Mutating a minibinder against a cytoplasmic protein

The binder covered a mostly helical surface of the target, a cytoplasmic protein, where arginines and lysines lay beside aromatic and aliphatic side chains. This 85-residue minibinder met it mainly through helix 1, with further contacts from a loop and helix 4. All structures and binding outcomes here came from a predictive model, and none was measured in an experiment.

Target sequence: MQTFLPCPDFKKSLQALDYRRLGKQRVEAYQIIRAIKQGGGWRHHPAVKMWRGHVNALKLYYNLALEEWTSRGYKNRMRRMSIRGRIAYPTWFGNDKFHAAHRSNLLRKDQSYYSRFGWKEPPDLPYKWGQN

Starting binder: MSKLDRIINLASLWYEANEFIDMVRKGRRLDPEEISFGPAAGSPEAKRLLRIVRTFNRTGDIAGSVAALEARRDALRAMIRRLEQ

Each mutant was made from the best design so far, the incumbent, and compared with it. Mutations always refer to the binder.

1. Glu19 to Lys, in helix 1, was predicted to destabilize the complex severely. The glutamate had formed a salt bridge with target Arg21, and the mutant could not be placed reliably. Reversing the charge probably turned attraction into repulsion.

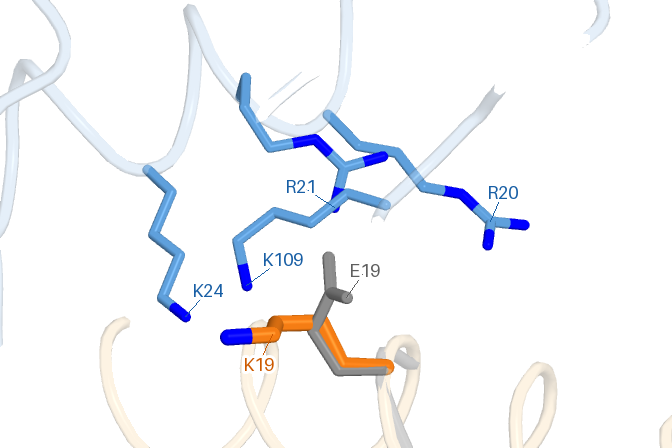
Glu19 to Lys, overlaid on the earlier pose near target Arg21 and Lys24, with the old side chain gray, the new one orange and target residues blue. Here and below, any dashes link polar atoms that lie close in one sampled model; the text goes by what most predictions agree on, which may be fewer bonds.

2. With Tyr15 to Phe, also in helix 1, predicted binding was weaker. The ring still lay against target Gly23, Lys24 and Val27, but the hydrogen bond to target Arg26 went with the hydroxyl, a likely cause. Elsewhere, binder Ser36 gained a backbone hydrogen bond with target Met1, and binder Glu84 stopped packing against target Arg77.

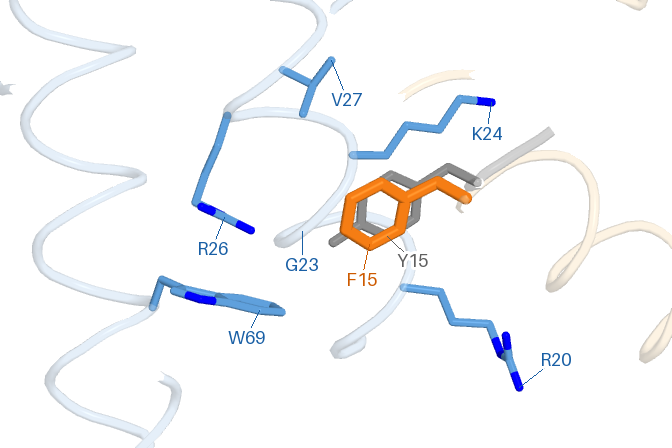
Tyr15 to Phe, with target Gly23, Lys24, Arg26 and Val27.

3. Asp5 to His and Asn18 to Arg, both in helix 1, were predicted to impair binding greatly. Asp5 had hydrogen-bonded to target Tyr30 and paired with target Arg34, while Asn18 only grazed target Arg20. No dependable pose emerged. Losing an acid or adding a base beside these arginines could each have been responsible.

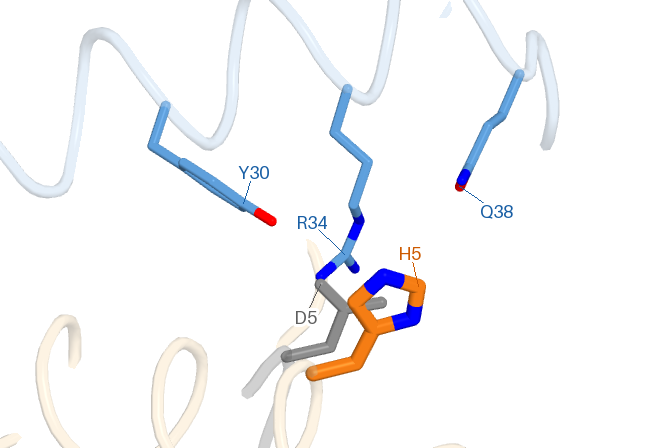
Asp5 to His, with target Tyr30 and Arg34.

4. The Tyr15 to Leu mutant was predicted to bind far worse, and its placement was uncertain. Leucine is hydrophobic, but it probably could not replace the broad, flat ring lying over target Gly23, Lys24 and Val27.

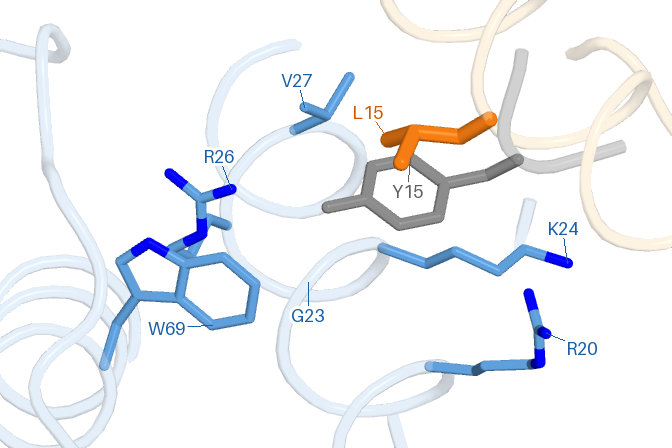
Tyr15 to Leu, with target Gly23, Lys24, Arg26 and Val27.

5. For Tyr15 to Asn, predicted binding was also much weaker, with no trustworthy pose. The amide can form hydrogen bonds, but was presumably too short to reach target Arg26 and too polar to replace the ring's packing.

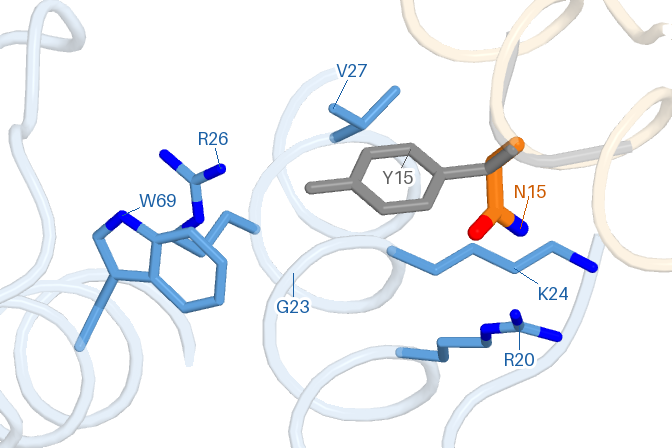
Tyr15 to Asn, overlaid on the earlier pose near target Arg26 and Val27.

6. Asp22 to Ser in helix 1, together with Glu84 to Tyr in helix 4, was predicted to destabilize the complex greatly. The acids had formed salt bridges with target Arg20 and Arg77, respectively, and neither replacement carried a charge. The model found no convincing arrangement, and the two effects could not be separated.

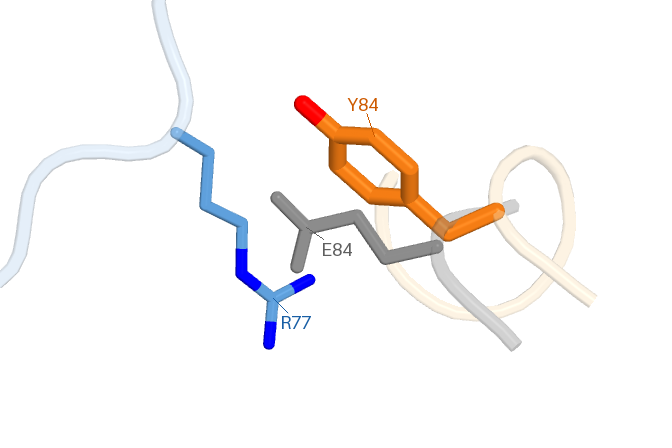
Glu84 to Tyr, with target Arg77.

7. Glu16 to Leu in helix 1 and Ala41 to Val in the loop were predicted to impair binding. Glu16 had paired with target Lys24, though it lay close to the like-charged target Glu28. Leucine only brushed the lysine, while valine packed against target Trp42 as alanine had. Binder Ser36 gained a hydrogen bond to the target Met1 backbone. The lost polar contact was a plausible but unproven cause.

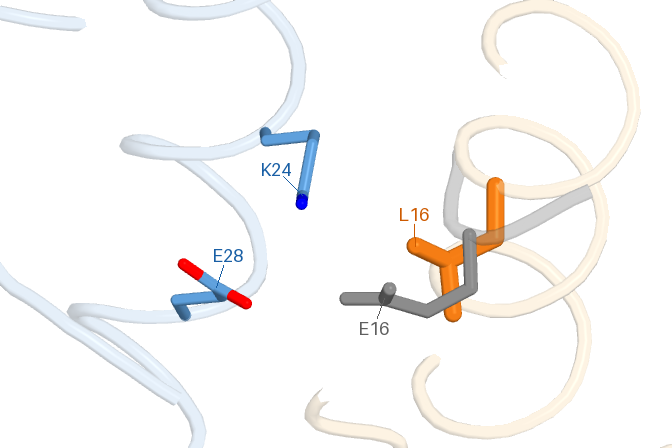
Glu16 to Leu, with target Lys24 and Glu28.

8. The mutant carrying Asp5 to Lys and Ile8 to Leu, both in helix 1, was predicted to bind worse. Lysine rested against target Arg34 without aspartate's salt bridge or its hydrogen bond to target Tyr30. Leucine kept isoleucine's packing on Tyr30 but lost target Gln31 and Met78. Gains elsewhere, including a salt bridge from binder Glu19 to target Lys109, apparently did not compensate.

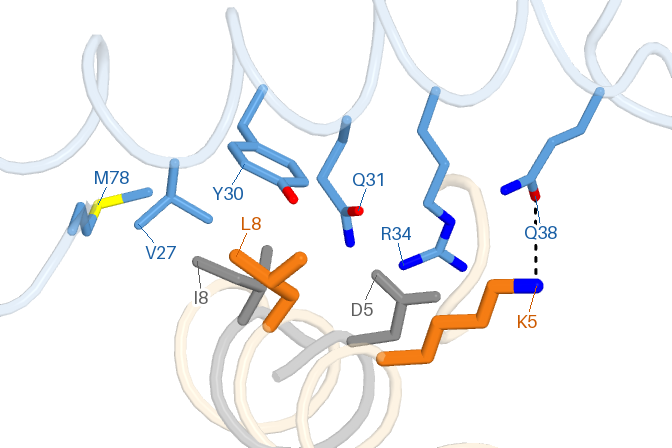
Asp5 to Lys and Ile8 to Leu, with target Tyr30, Gln31, Arg34 and Met78.

9. Asp5 to Glu with Glu16 to Gln left predicted binding about the same, so the incumbent stayed. Glu5 preserved the salt bridge to target Arg34, although target Tyr30 lost its contacts with binder positions 4 and 5. Gln16 hydrogen-bonded to target Lys24 and removed the like-charge pairing with target Glu28. Binder Glu19 gained salt bridges to target Lys24 and Lys109, so gains and losses may have balanced.

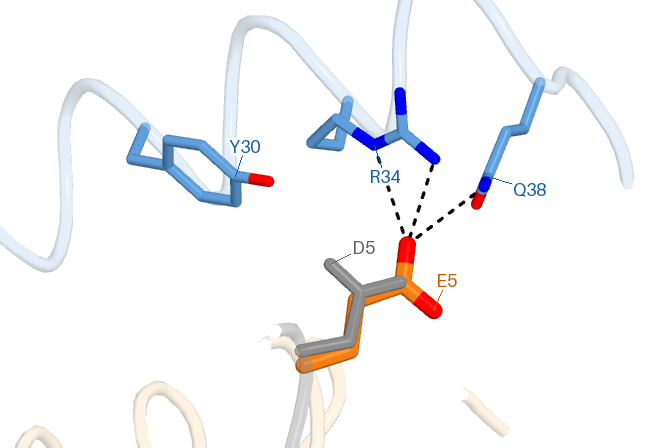
Asp5 to Glu, with target Tyr30 and Arg34.

10. Tyr15 to Glu was predicted to impair binding severely, leaving no reliable pose. An acid might seem suited to nearby target Lys24 and Arg26, but charge apparently could not substitute for an aromatic ring.

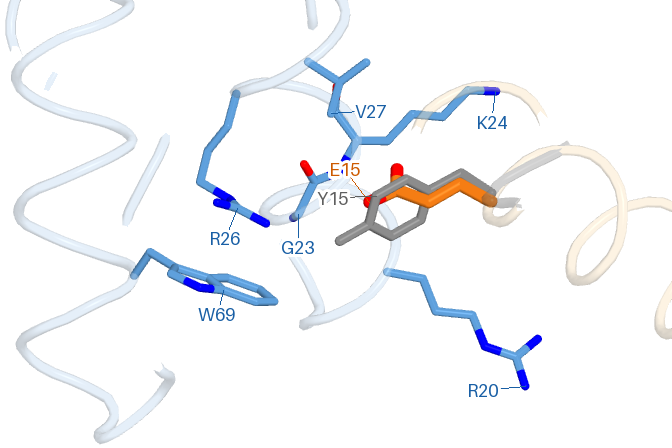
Tyr15 to Glu, overlaid on the earlier pose near target Lys24, Arg26 and Val27.

11. Leu4 to Phe in helix 1 and Pro39 to Gly in the loop were predicted to stabilize the complex, and this mutant became the incumbent. Leucine had packed against target Tyr30, and the larger ring also reached target Met78. Glycine gave up most of proline's contact with target Gln31 and Trp42, while binder Lys26 gained a hydrogen bond to the target Lys109 backbone. The wider hydrophobic contact at position 4 seemed the likelier benefit.

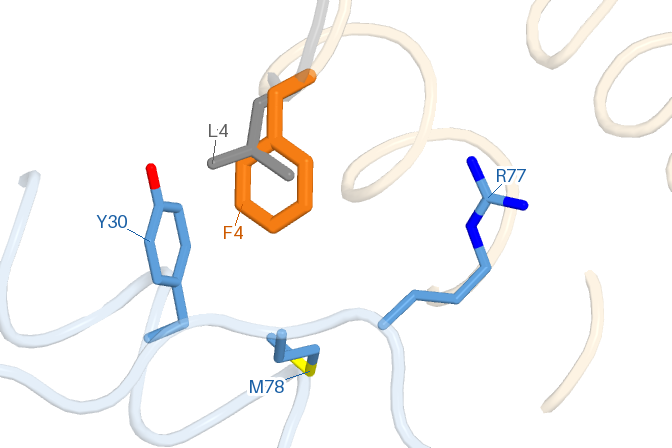
Leu4 to Phe, with target Tyr30, Arg77 and Met78.

12. With Tyr15 to Ala and Glu84 to Asp, predicted binding was far weaker and the pose unresolved. Alanine removed the ring covering target Gly23, Lys24 and Val27, and aspartate shortened the acid that reached target Arg77. Earlier mutants suggested that losing the ring was enough, so the effect of Asp84 remained unknown.

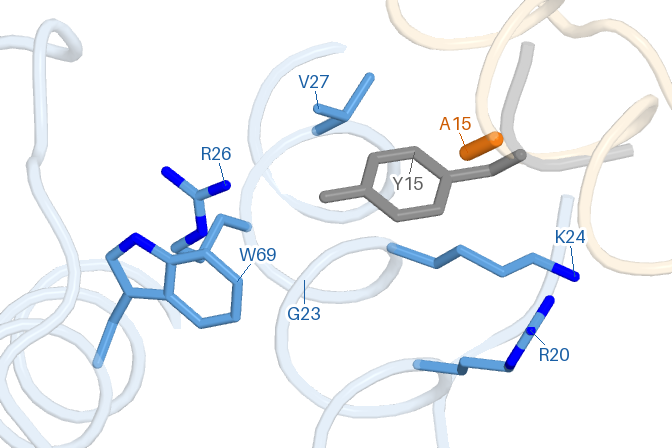
Tyr15 to Ala, with target Gly23, Lys24 and Val27.

13. Gly39 to Pro, a reversion in the loop, made no appreciable difference to predicted binding and was not kept. Proline restored the packing against target Gln31 and Trp42, which evidently added little here. This pointed to Phe4 as the source of the gain in mutant 11.

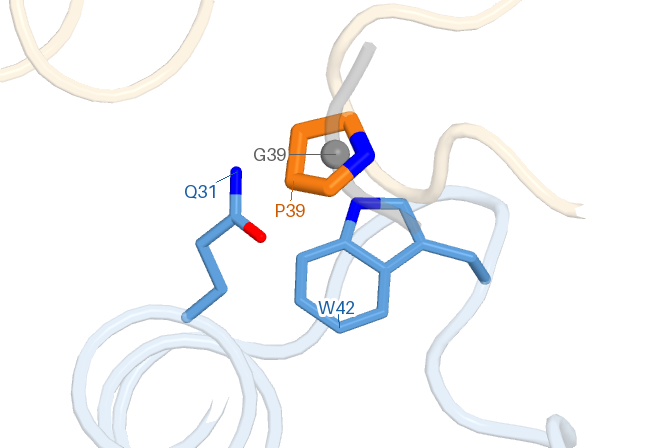
Gly39 to Pro, with target Gln31 and Trp42.

14. Phe37 to Val with Gly39 to Pro, both in the loop, was predicted to improve binding and gave a new incumbent. Phenylalanine had skimmed target Met1 and Gln31, whereas valine lightly touched target Trp42 and His45. Pro39 again packed against Gln31 and Trp42, and binder Glu34 in helix 2 gained a hydrogen bond to the Met1 backbone. Since proline alone had been neutral, valine probably mattered, perhaps by letting the loop settle differently.

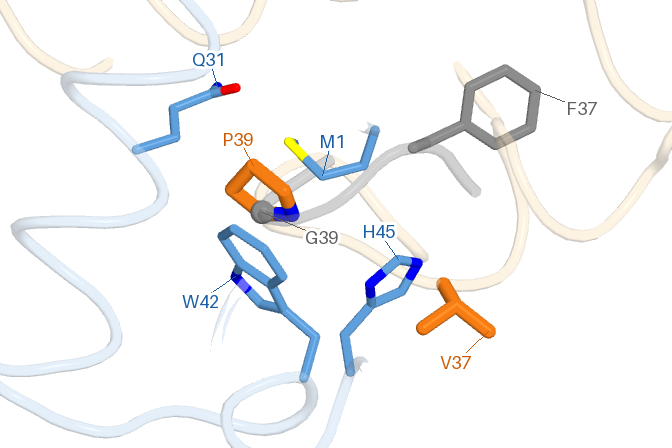
Phe37 to Val and Gly39 to Pro, with target Met1, Gln31, Trp42 and His45.

15. The Met23 to Glu mutant, altered in helix 1, was predicted to bind better and was carried forward. Neither side chain made a lasting contact with the target, so local contacts did not explain the result. Hydrogen bonds appeared elsewhere, from binder Asn9 to target Arg34 and binder Ser12 to target Gln31. Extra negative charge may have suited this basic surface.

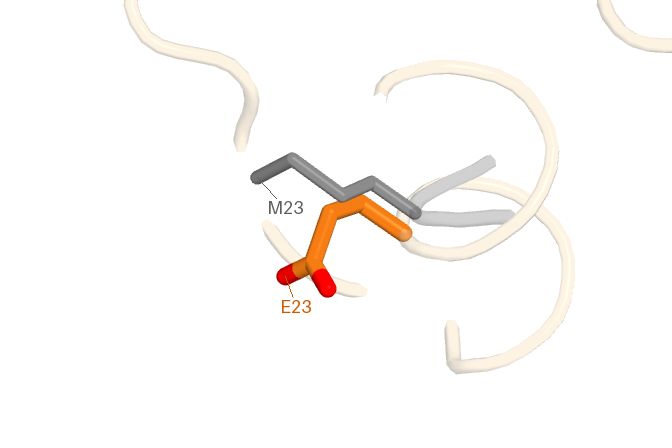
Met23 to Glu, with no target residue near enough to be drawn.

16. Glu16 to Lys with Glu84 to Thr was predicted to destabilize the complex greatly, and the binder had no credible placement. The mutations removed the acids paired with target Lys24 and Arg77 and put a positive charge beside Lys24. Either could have caused the loss.

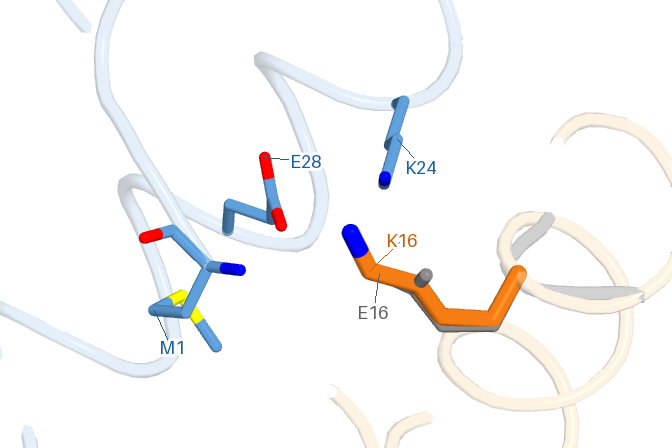
Glu16 to Lys, overlaid on the earlier pose near target Lys24 and Glu28.

17. After Phe4 to Met and Ile8 to Tyr, predicted binding was essentially unchanged, and the incumbent remained. Methionine lost the ring's hold on target Tyr30 and Met78. Tyr8 packed against both, as isoleucine had, and traded packing on target Gln31 for a backbone hydrogen bond. A larger residue at position 8 may have offset the loss at position 4.

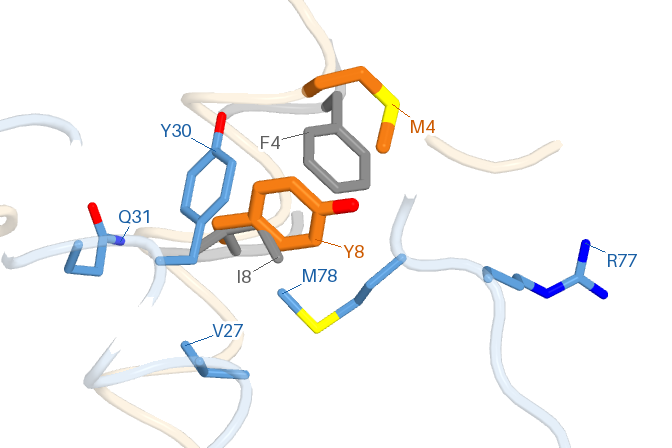
Phe4 to Met and Ile8 to Tyr, with target Tyr30, Gln31 and Met78.

18. Asn9 to His in helix 1 and Val37 to Leu in the loop were predicted to impair binding greatly. Asparagine had hydrogen-bonded to target Gln31 and Arg34, but histidine merely grazed Gln31, and binder Asp5 lost its packing against Arg34. Leucine, like valine, made only light contact with target Trp42 and His45. Position 9 was thus the likelier cause, though it was not tested alone.

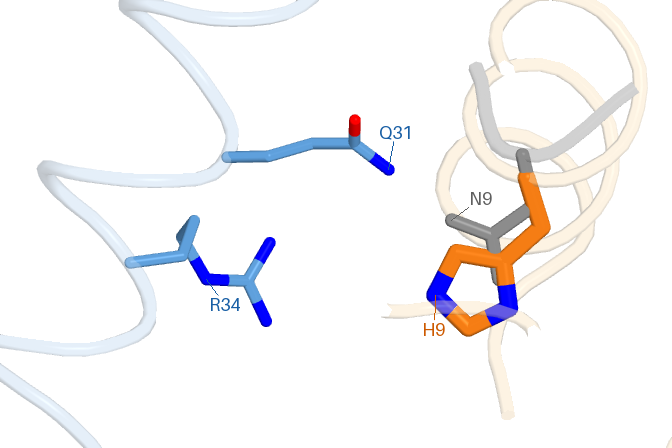
Asn9 to His, with target Gln31 and Arg34.

19. For Glu19 to Tyr, predicted binding was much weaker, with no well-defined pose. In the incumbent, this glutamate paired with target Arg21 and Lys109 and lay against target Lys24. Since lysine had also fared badly here, the negative charge itself was probably needed.

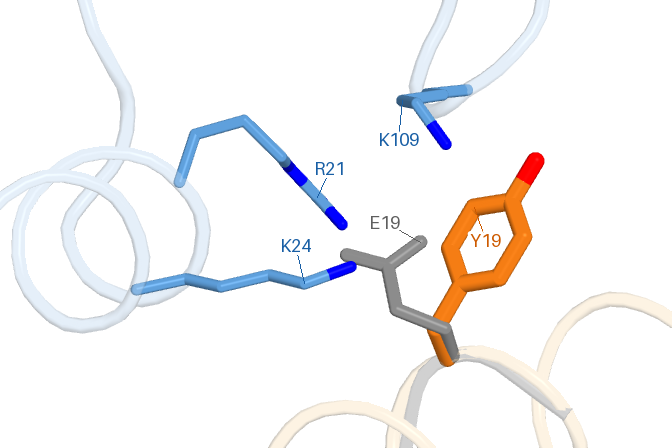
Glu19 to Tyr, overlaid on the earlier pose near target Arg21, Lys24 and Lys109.

The best design was mutant 15, which differed from the start by Leu4 to Phe, Met23 to Glu and Phe37 to Val. It was predicted to bind far better than the starting binder, and its interface was modelled with confidence.

Final binder: MSKFDRIINLASLWYEANEFIDEVRKGRRLDPEEISVGPAAGSPEAKRLLRIVRTFNRTGDIAGSVAALEARRDALRAMIRRLEQ

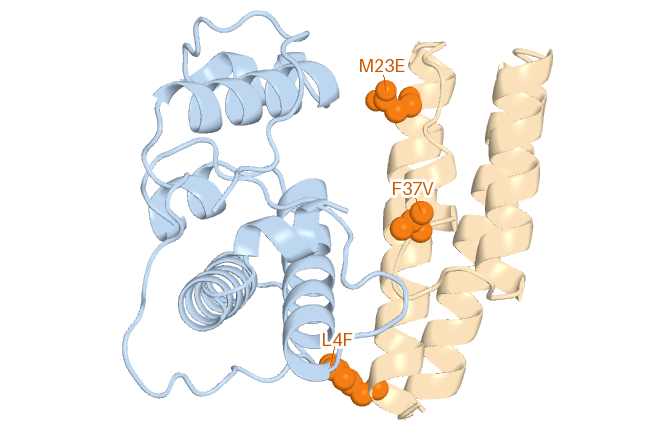
The final complex, with the target pale blue, the binder pale orange and side chains differing from the start as orange spheres.

Against this target, the predictions favored tyrosine at binder position 15, packed over target Gly23, Lys24 and Val27 and able to reach Arg26, and an acid at position 19, facing target Arg21 and Lys109. They also favored bulky hydrophobic side chains at positions 4 and 8, against target Tyr30 and Met78.

Evidence from paired mutations was less certain. It supported acids at binder positions 5, 22 and 84 for target Arg34, Arg20 and Arg77, glutamate or glutamine at 16 for target Lys24, and a compact amide at 9 for target Gln31 and Arg34. Away from the main contacts, the predictions preferred Glu23 and, with Pro39 present, Val37 in the binder. The changes to avoid were removing the ring at position 15, stripping acids from the target's arginines, and setting positive charges against this already basic surface.